Side-chain changes in a minibinder against a DUF3630 protein

The target was a DUF3630 domain-containing protein from Gammaproteobacteria. The site addressed by the binder consisted mostly of beta strands, with adjoining loops and a short helical stretch, and it mixed nonpolar and aromatic side chains with polar and acidic ones.

Target sequence: MSPITIQSITLVNNQITVLFDQHWFQENITTLRHLLLNNISSLCIKEMVIGADLENVRFQWLDTEFIVNFDYYSQSCWFETQGHDNLAETLALFNLLTQNNNNHV

Starting binder, a helical miniprotein of 73 residues: SNPPEDARRYREGIAILEVIKDILYGAIHGVQEAIAEYGETPELKAALQSLLVADQNVHRGIRELRELLAAVQ

All structures and binding outcomes described here came from prediction, and none was measured. Each design was made from the best one so far, called the reference, and compared with it. Changes always refer to the binder.

In the starting model, helix 1 of the binder laid Y25, I28 and H29 against the target segment from D71 to S74. Helix 2 faced the strands, where its L52, V53, Q56 and N57 met target L19, V12, T17 and Q15, respectively. Binder D55 and H59 lay near target D71, and binder R63 reached target E80.

The V53D variant was predicted to leave the binder much less able to bind the target. In the reference, V53 on helix 2 rested against target V12. The variant could not be placed reliably on the target, so its contacts were unknown. A likely cost was putting a carboxylate, which prefers water, against a nonpolar side chain that offered nothing in return.

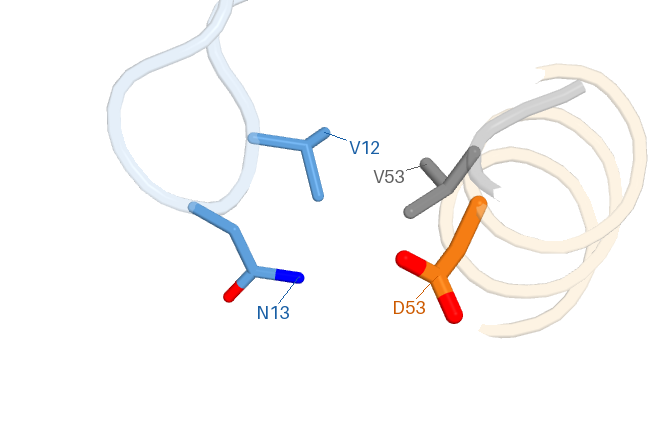
V53D beside target V12 and N13, with the old side chain in gray, the new one in orange and target residues in blue. Dashes in these pictures mark polar contacts in a single prediction; the description keeps to bonds found in a majority of the models.

In the presence of H59F, modelled binding appeared greatly diminished. H59 on helix 2 had formed a hydrogen bond to target D71 while leaning on target W78. Phenylalanine keeps a flat ring but lacks the nitrogens needed for that bond. Its loss may have mattered in this reference, although the variant gave no dependable model of the complex in which to check.

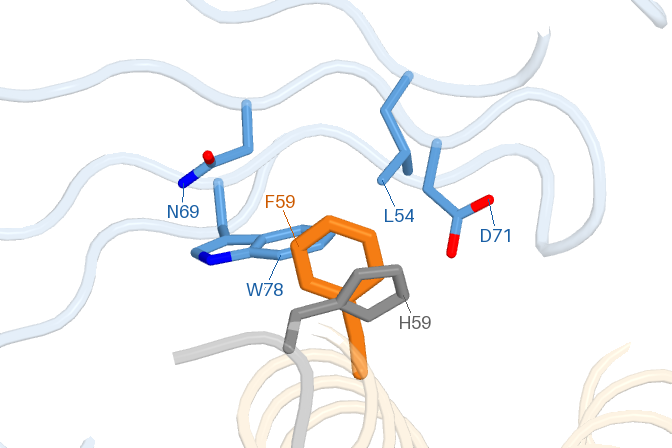
H59F among target L54, N69, D71 and W78.

What Y25E+R63L did to predicted binding was reduce it sharply. Y25 on helix 1 had hydrogen-bonded to target D71 and lain against D71, Y73 and S74, while R63 on helix 2 had formed a salt bridge with target E80. Glutamate would bring a negative charge toward D71, and leucine cannot pair with E80. No trustworthy arrangement emerged, and either change or both could have been responsible.

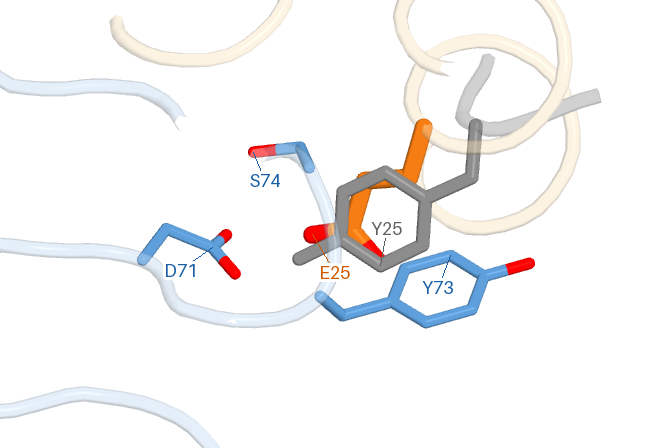
Y25E with target D71, Y73 and S74.

The H59K variant was expected to leave the binder less able to bind. Lysine might seem a good partner for target D71, but its flexible chain cannot reproduce the histidine ring that had sat against target W78. The binder's position became uncertain, so there was no evidence that a salt bridge had replaced the old hydrogen bond.

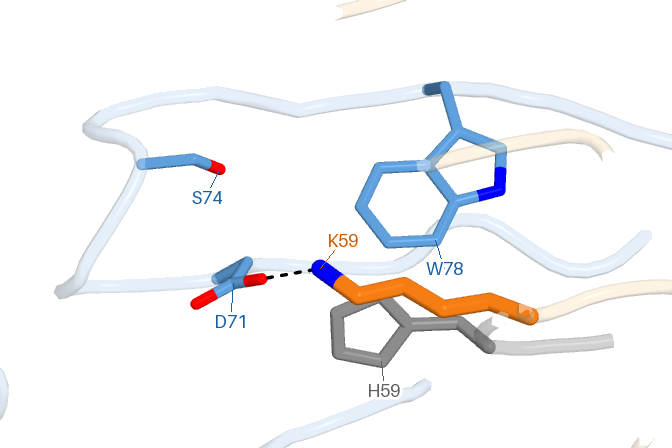
H59K near target D71, S74 and W78.

With Y25W+R63F, computed binding appeared much weaker, and the complex had no well-defined geometry. Tryptophan is aromatic, but it is bulkier than tyrosine and lacks the hydroxyl that had bonded to target D71. Phenylalanine at 63 removed the charge that had paired with target E80. The effects of the two changes could not be separated.

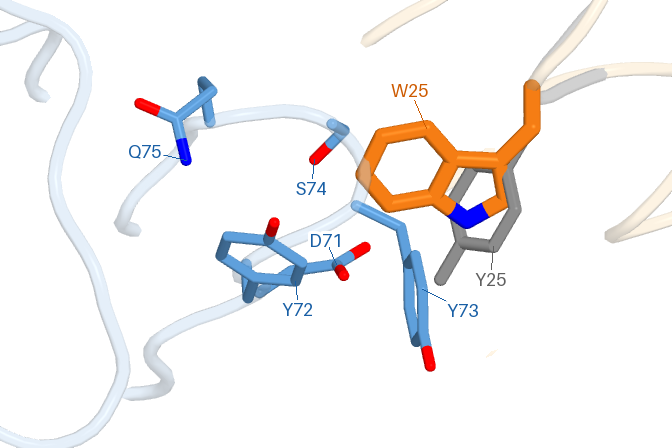
Y25W laid onto the earlier design's pose, with target D71, Y72, Y73, S74 and Q75.

The predicted effect of Q56W was a large reduction in binding. Q56 sat amid the contacting residues of helix 2, hydrogen-bonding to target T17 and lying against target W78. The variant could not be positioned with confidence. Plausibly, a rigid indole was too large for a space that suited a slender amide, and could not make the same bond.

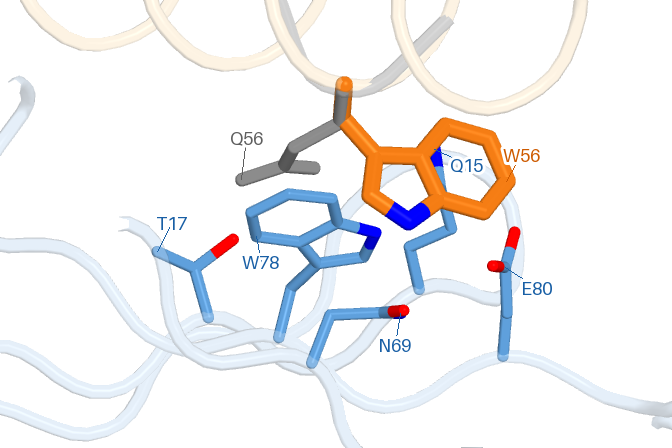
Q56W laid onto the earlier design's pose, with target Q15, T17, N69, W78 and E80.

The V53L+H59Q variant was predicted to leave the binder less able to engage the target. Both changes on helix 2 were chemically mild. Leucine kept a nonpolar group opposite target V12, though a longer one, and glutamine kept a possible donor for target D71 while giving up the ring against target W78. Shape may therefore have mattered, but without a reliable complex the loss could not be traced to either position.

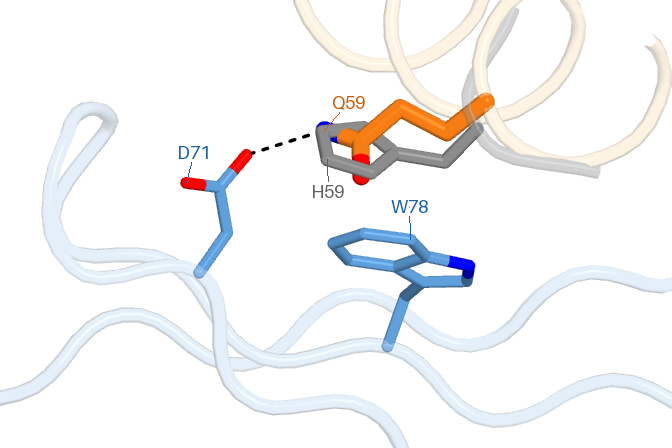
H59Q with target D71 and W78.

In the presence of Q56M, modelled binding appeared greatly diminished, and the binder found no settled placement. Methionine is close to glutamine in size, but has no amide to bond with target T17. Taken with Q56W, this suggested that bulk alone was not the difficulty, and that position 56 needed a suitably placed polar group.

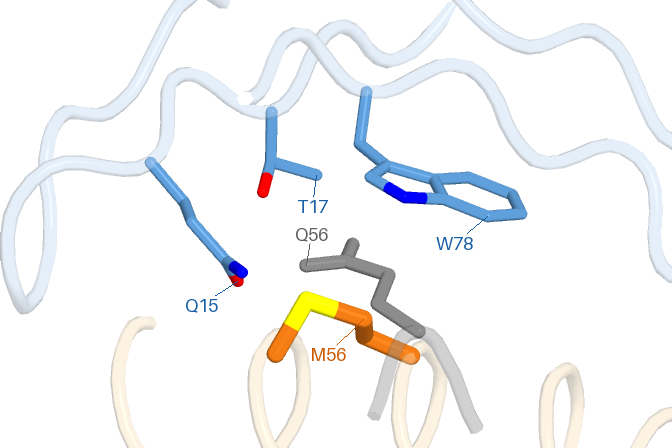
Q56M beside target Q15, T17 and W78.

What N57T+R63M did to computed binding was lower it steeply. On helix 2, N57 had hydrogen-bonded to target Q15 and R63 had paired with target E80. Threonine holds its polar group closer to the backbone than asparagine does, and methionine is uncharged, so both interactions were at risk. The new contacts could not be established. Every replacement of R63 had come with another change, which left its own importance unresolved.

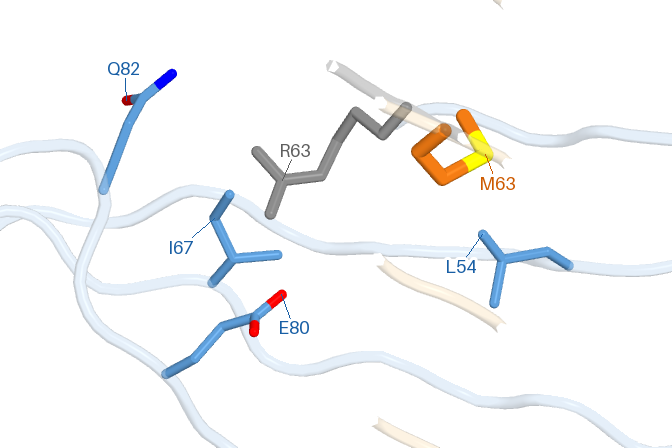
R63M with target L54, I67, E80 and Q82.

The Q49M variant was predicted to leave the binder better able to bind the target. Q49 on helix 2 had only grazed target T10 and V12, whereas methionine settled against target T10 and T17. Threonine carries a methyl group as well as a hydroxyl, so these strand residues probably offered a small nonpolar patch that a flexible hydrophobic chain could cover. This design became the reference.

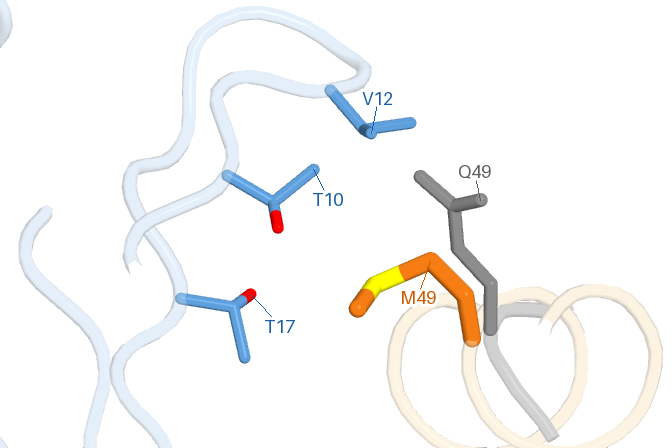
Q49M with target T10, V12 and T17.

With H59F added to this reference, predicted binding appeared diminished. Here H59 lay against target L54 and W78 without its earlier hydrogen bond to D71, and phenylalanine touched the same residues, so the contacts did not explain the loss. Because histidine was preferred in both backgrounds, the bond to D71 could not be the whole reason. The reference kept H59.

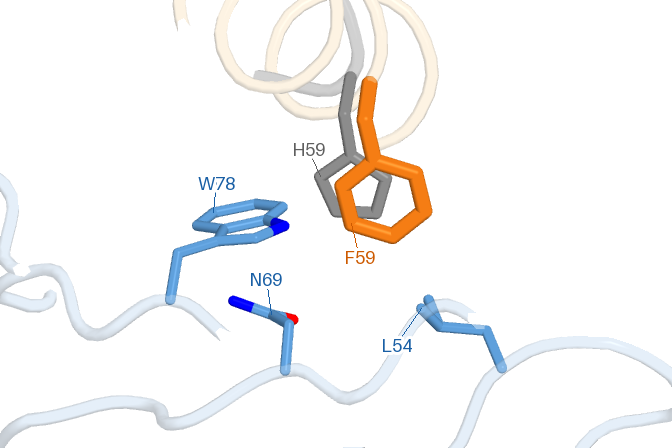
H59F beside target L54, N69 and W78.

What D55L did to predicted binding was improve it greatly. D55 on helix 2 had held its negative charge close to that of target D71. Leucine made only glancing contact with target D71 and S74, so the gain probably came more from relieving repulsion than from new packing. Leucine also favors a helix more than aspartate does, which may have helped. D55L was carried forward with Q49M.

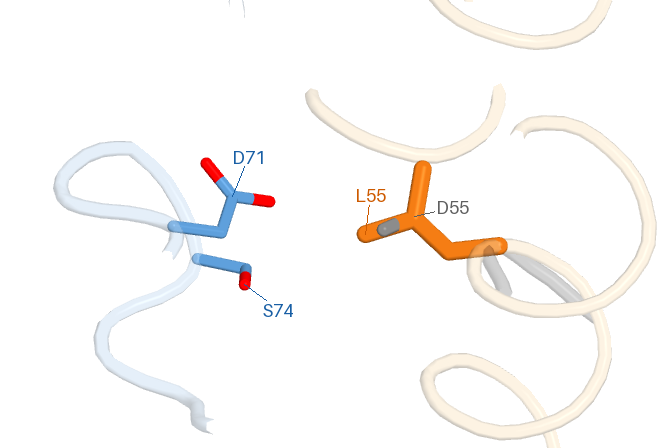
D55L near target D71 and S74.

The I20E+D22E variant was expected to leave the binder better able to bind. Neither position on helix 1 made persistent contact with the target before or after, so the interface offered no direct explanation. Glutamate suits a helix better than aspartate, and the pair made the binder more negative, but any benefit from either property was conjecture. Both changes entered the reference together.

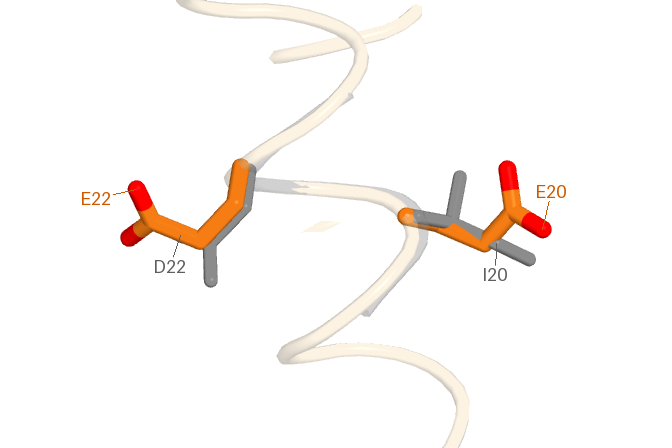
I20E+D22E on the binder, with no target residue close enough to be drawn.

In the presence of Q56T, computed binding appeared reduced. Threonine stayed against target W78 but hydrogen-bonded to target Q15 in place of T17, and binder H59 regained its bond to target D71. These contacts apparently did not make up for the longer reach of glutamine to T17, a reading consistent with the other replacements at 56. Glutamine was retained.

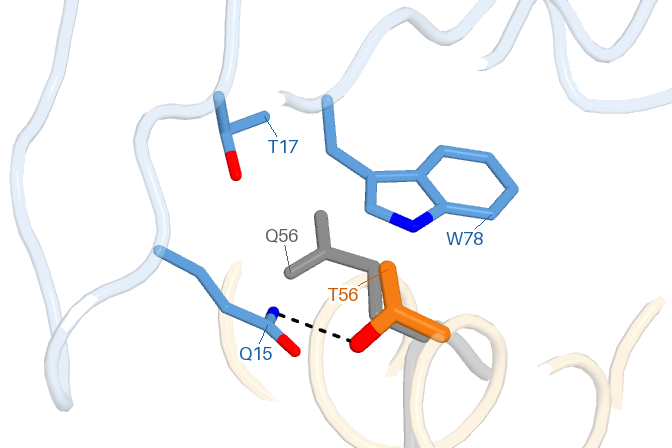
Q56T with target Q15, T17 and W78.

The modelled effect of Y25K was to cut binding severely. Lysine formed a salt bridge with target D53 and still touched target Y73, but the hydrogen bond to target D71 and the packing against D71 and S74 were gone. A new charge pair seemed a poor exchange for a ring that covered this segment and presented a hydroxyl to it. The change was not kept.

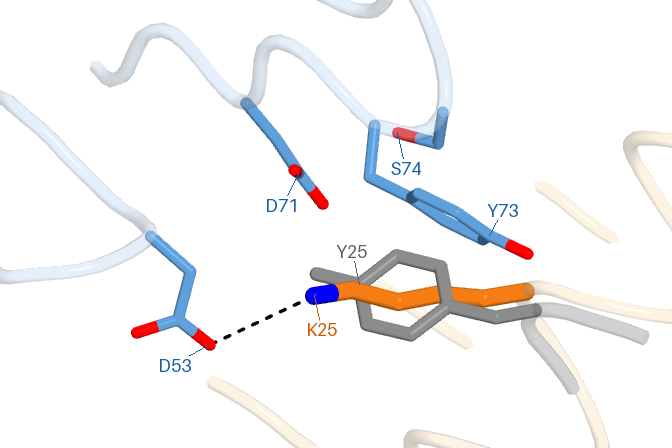
Y25K among target D53, D71, Y73 and S74.

The R60P variant was predicted to leave the binder far less able to bind. In the reference, R60 on helix 2 formed a salt bridge with target E80, while proline made no lasting contact. Proline also lacks the backbone NH that a helix uses for hydrogen bonding, so distortion may have added to the cost. Binder H59 again picked up its bond to target D71, yet the design lost and was set aside.

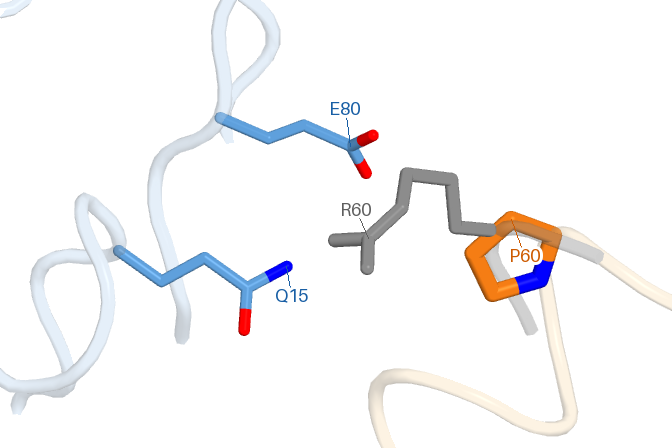
R60P with target Q15 and E80.

With Y25M, modelled binding appeared much diminished. Methionine kept contact with target Y73 alone, giving up the hydrogen bond to target D71 and the packing on D71 and S74. Since a charged and a nonpolar replacement both lost these contacts and both fared badly, the particular fit of tyrosine was probably what counted. Y25 stayed.

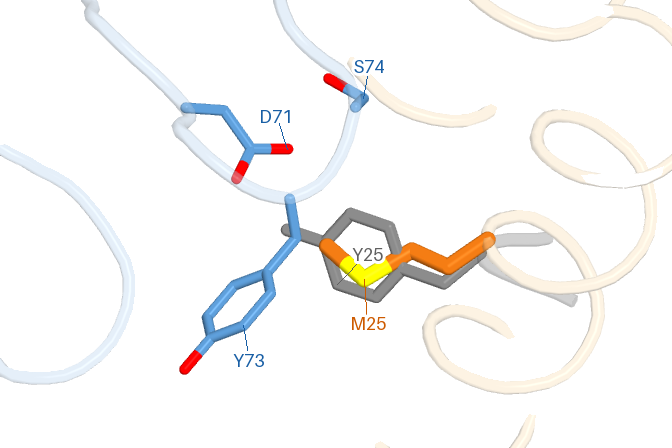
Y25M beside target D71, Y73 and S74.

What I28G did to predicted binding was reduce it. I28 on helix 1 had rested on target S74, and glycine, having no side chain, kept no regular contact. Glycine also makes a helix more flexible, so both lost packing and a looser backbone could have contributed. The reference was unchanged.

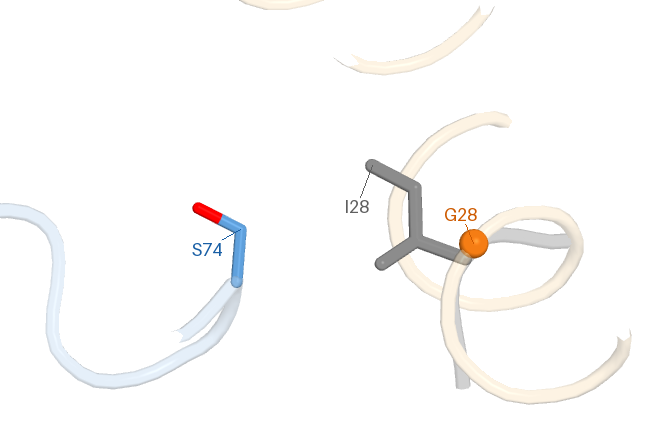
I28G next to target S74.

The best design overall carried I20E+D22E+Q49M+D55L. It was predicted to bind far better than the start, and its interface was modelled with confidence.

Final sequence: SNPPEDARRYREGIAILEVEKEILYGAIHGVQEAIAEYGETPELKAALMSLLVALQNVHRGIRELRELLAAVQ

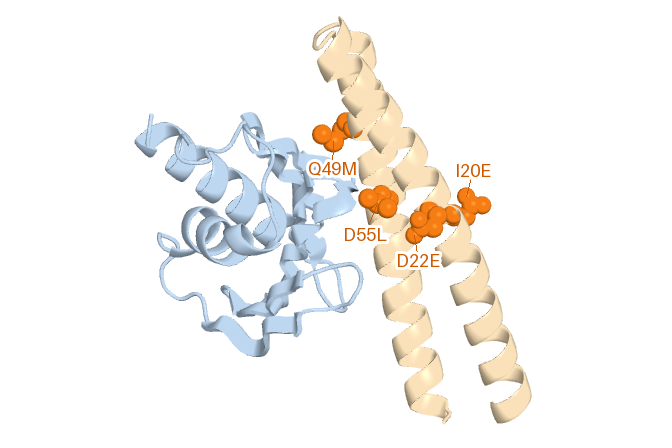
The whole final complex, with the target in pale blue, the binder in pale orange and side chains that differ from the start as orange spheres.

On helix 1, the predictions favored tyrosine at 25, with its ring against target D71, Y73 and S74 and its hydroxyl bonded to D71, and a nonpolar side chain such as isoleucine at 28 to cover S74. In the final model, binder H29 and Q32 also bonded to the target backbone at Y73 and S74, and binder K21 paired with target D53, although binder E18 remained close to that same acid. Those four positions were not varied.

On helix 2, the predictions favored methionine at 49 over the target's threonines, valine at 53 against target V12, and an uncharged residue such as leucine at 55 beside target D71. They favored glutamine at 56 to reach target T17, histidine at 59 against target L54 and W78, and arginine at 60 facing target E80, though only proline was compared there. Support for binder N57 and R63 came from their contacts and from paired changes, and for binder L52 from its packing alone.

The predictions disfavored acidic side chains facing target V12 or D71, glycine or proline at the helical contact positions where they were tried, and hydrophobic replacements for well-fitted polar residues. Nonpolar substitutions were predicted to help where the original side chain had made little contact or had faced a like charge.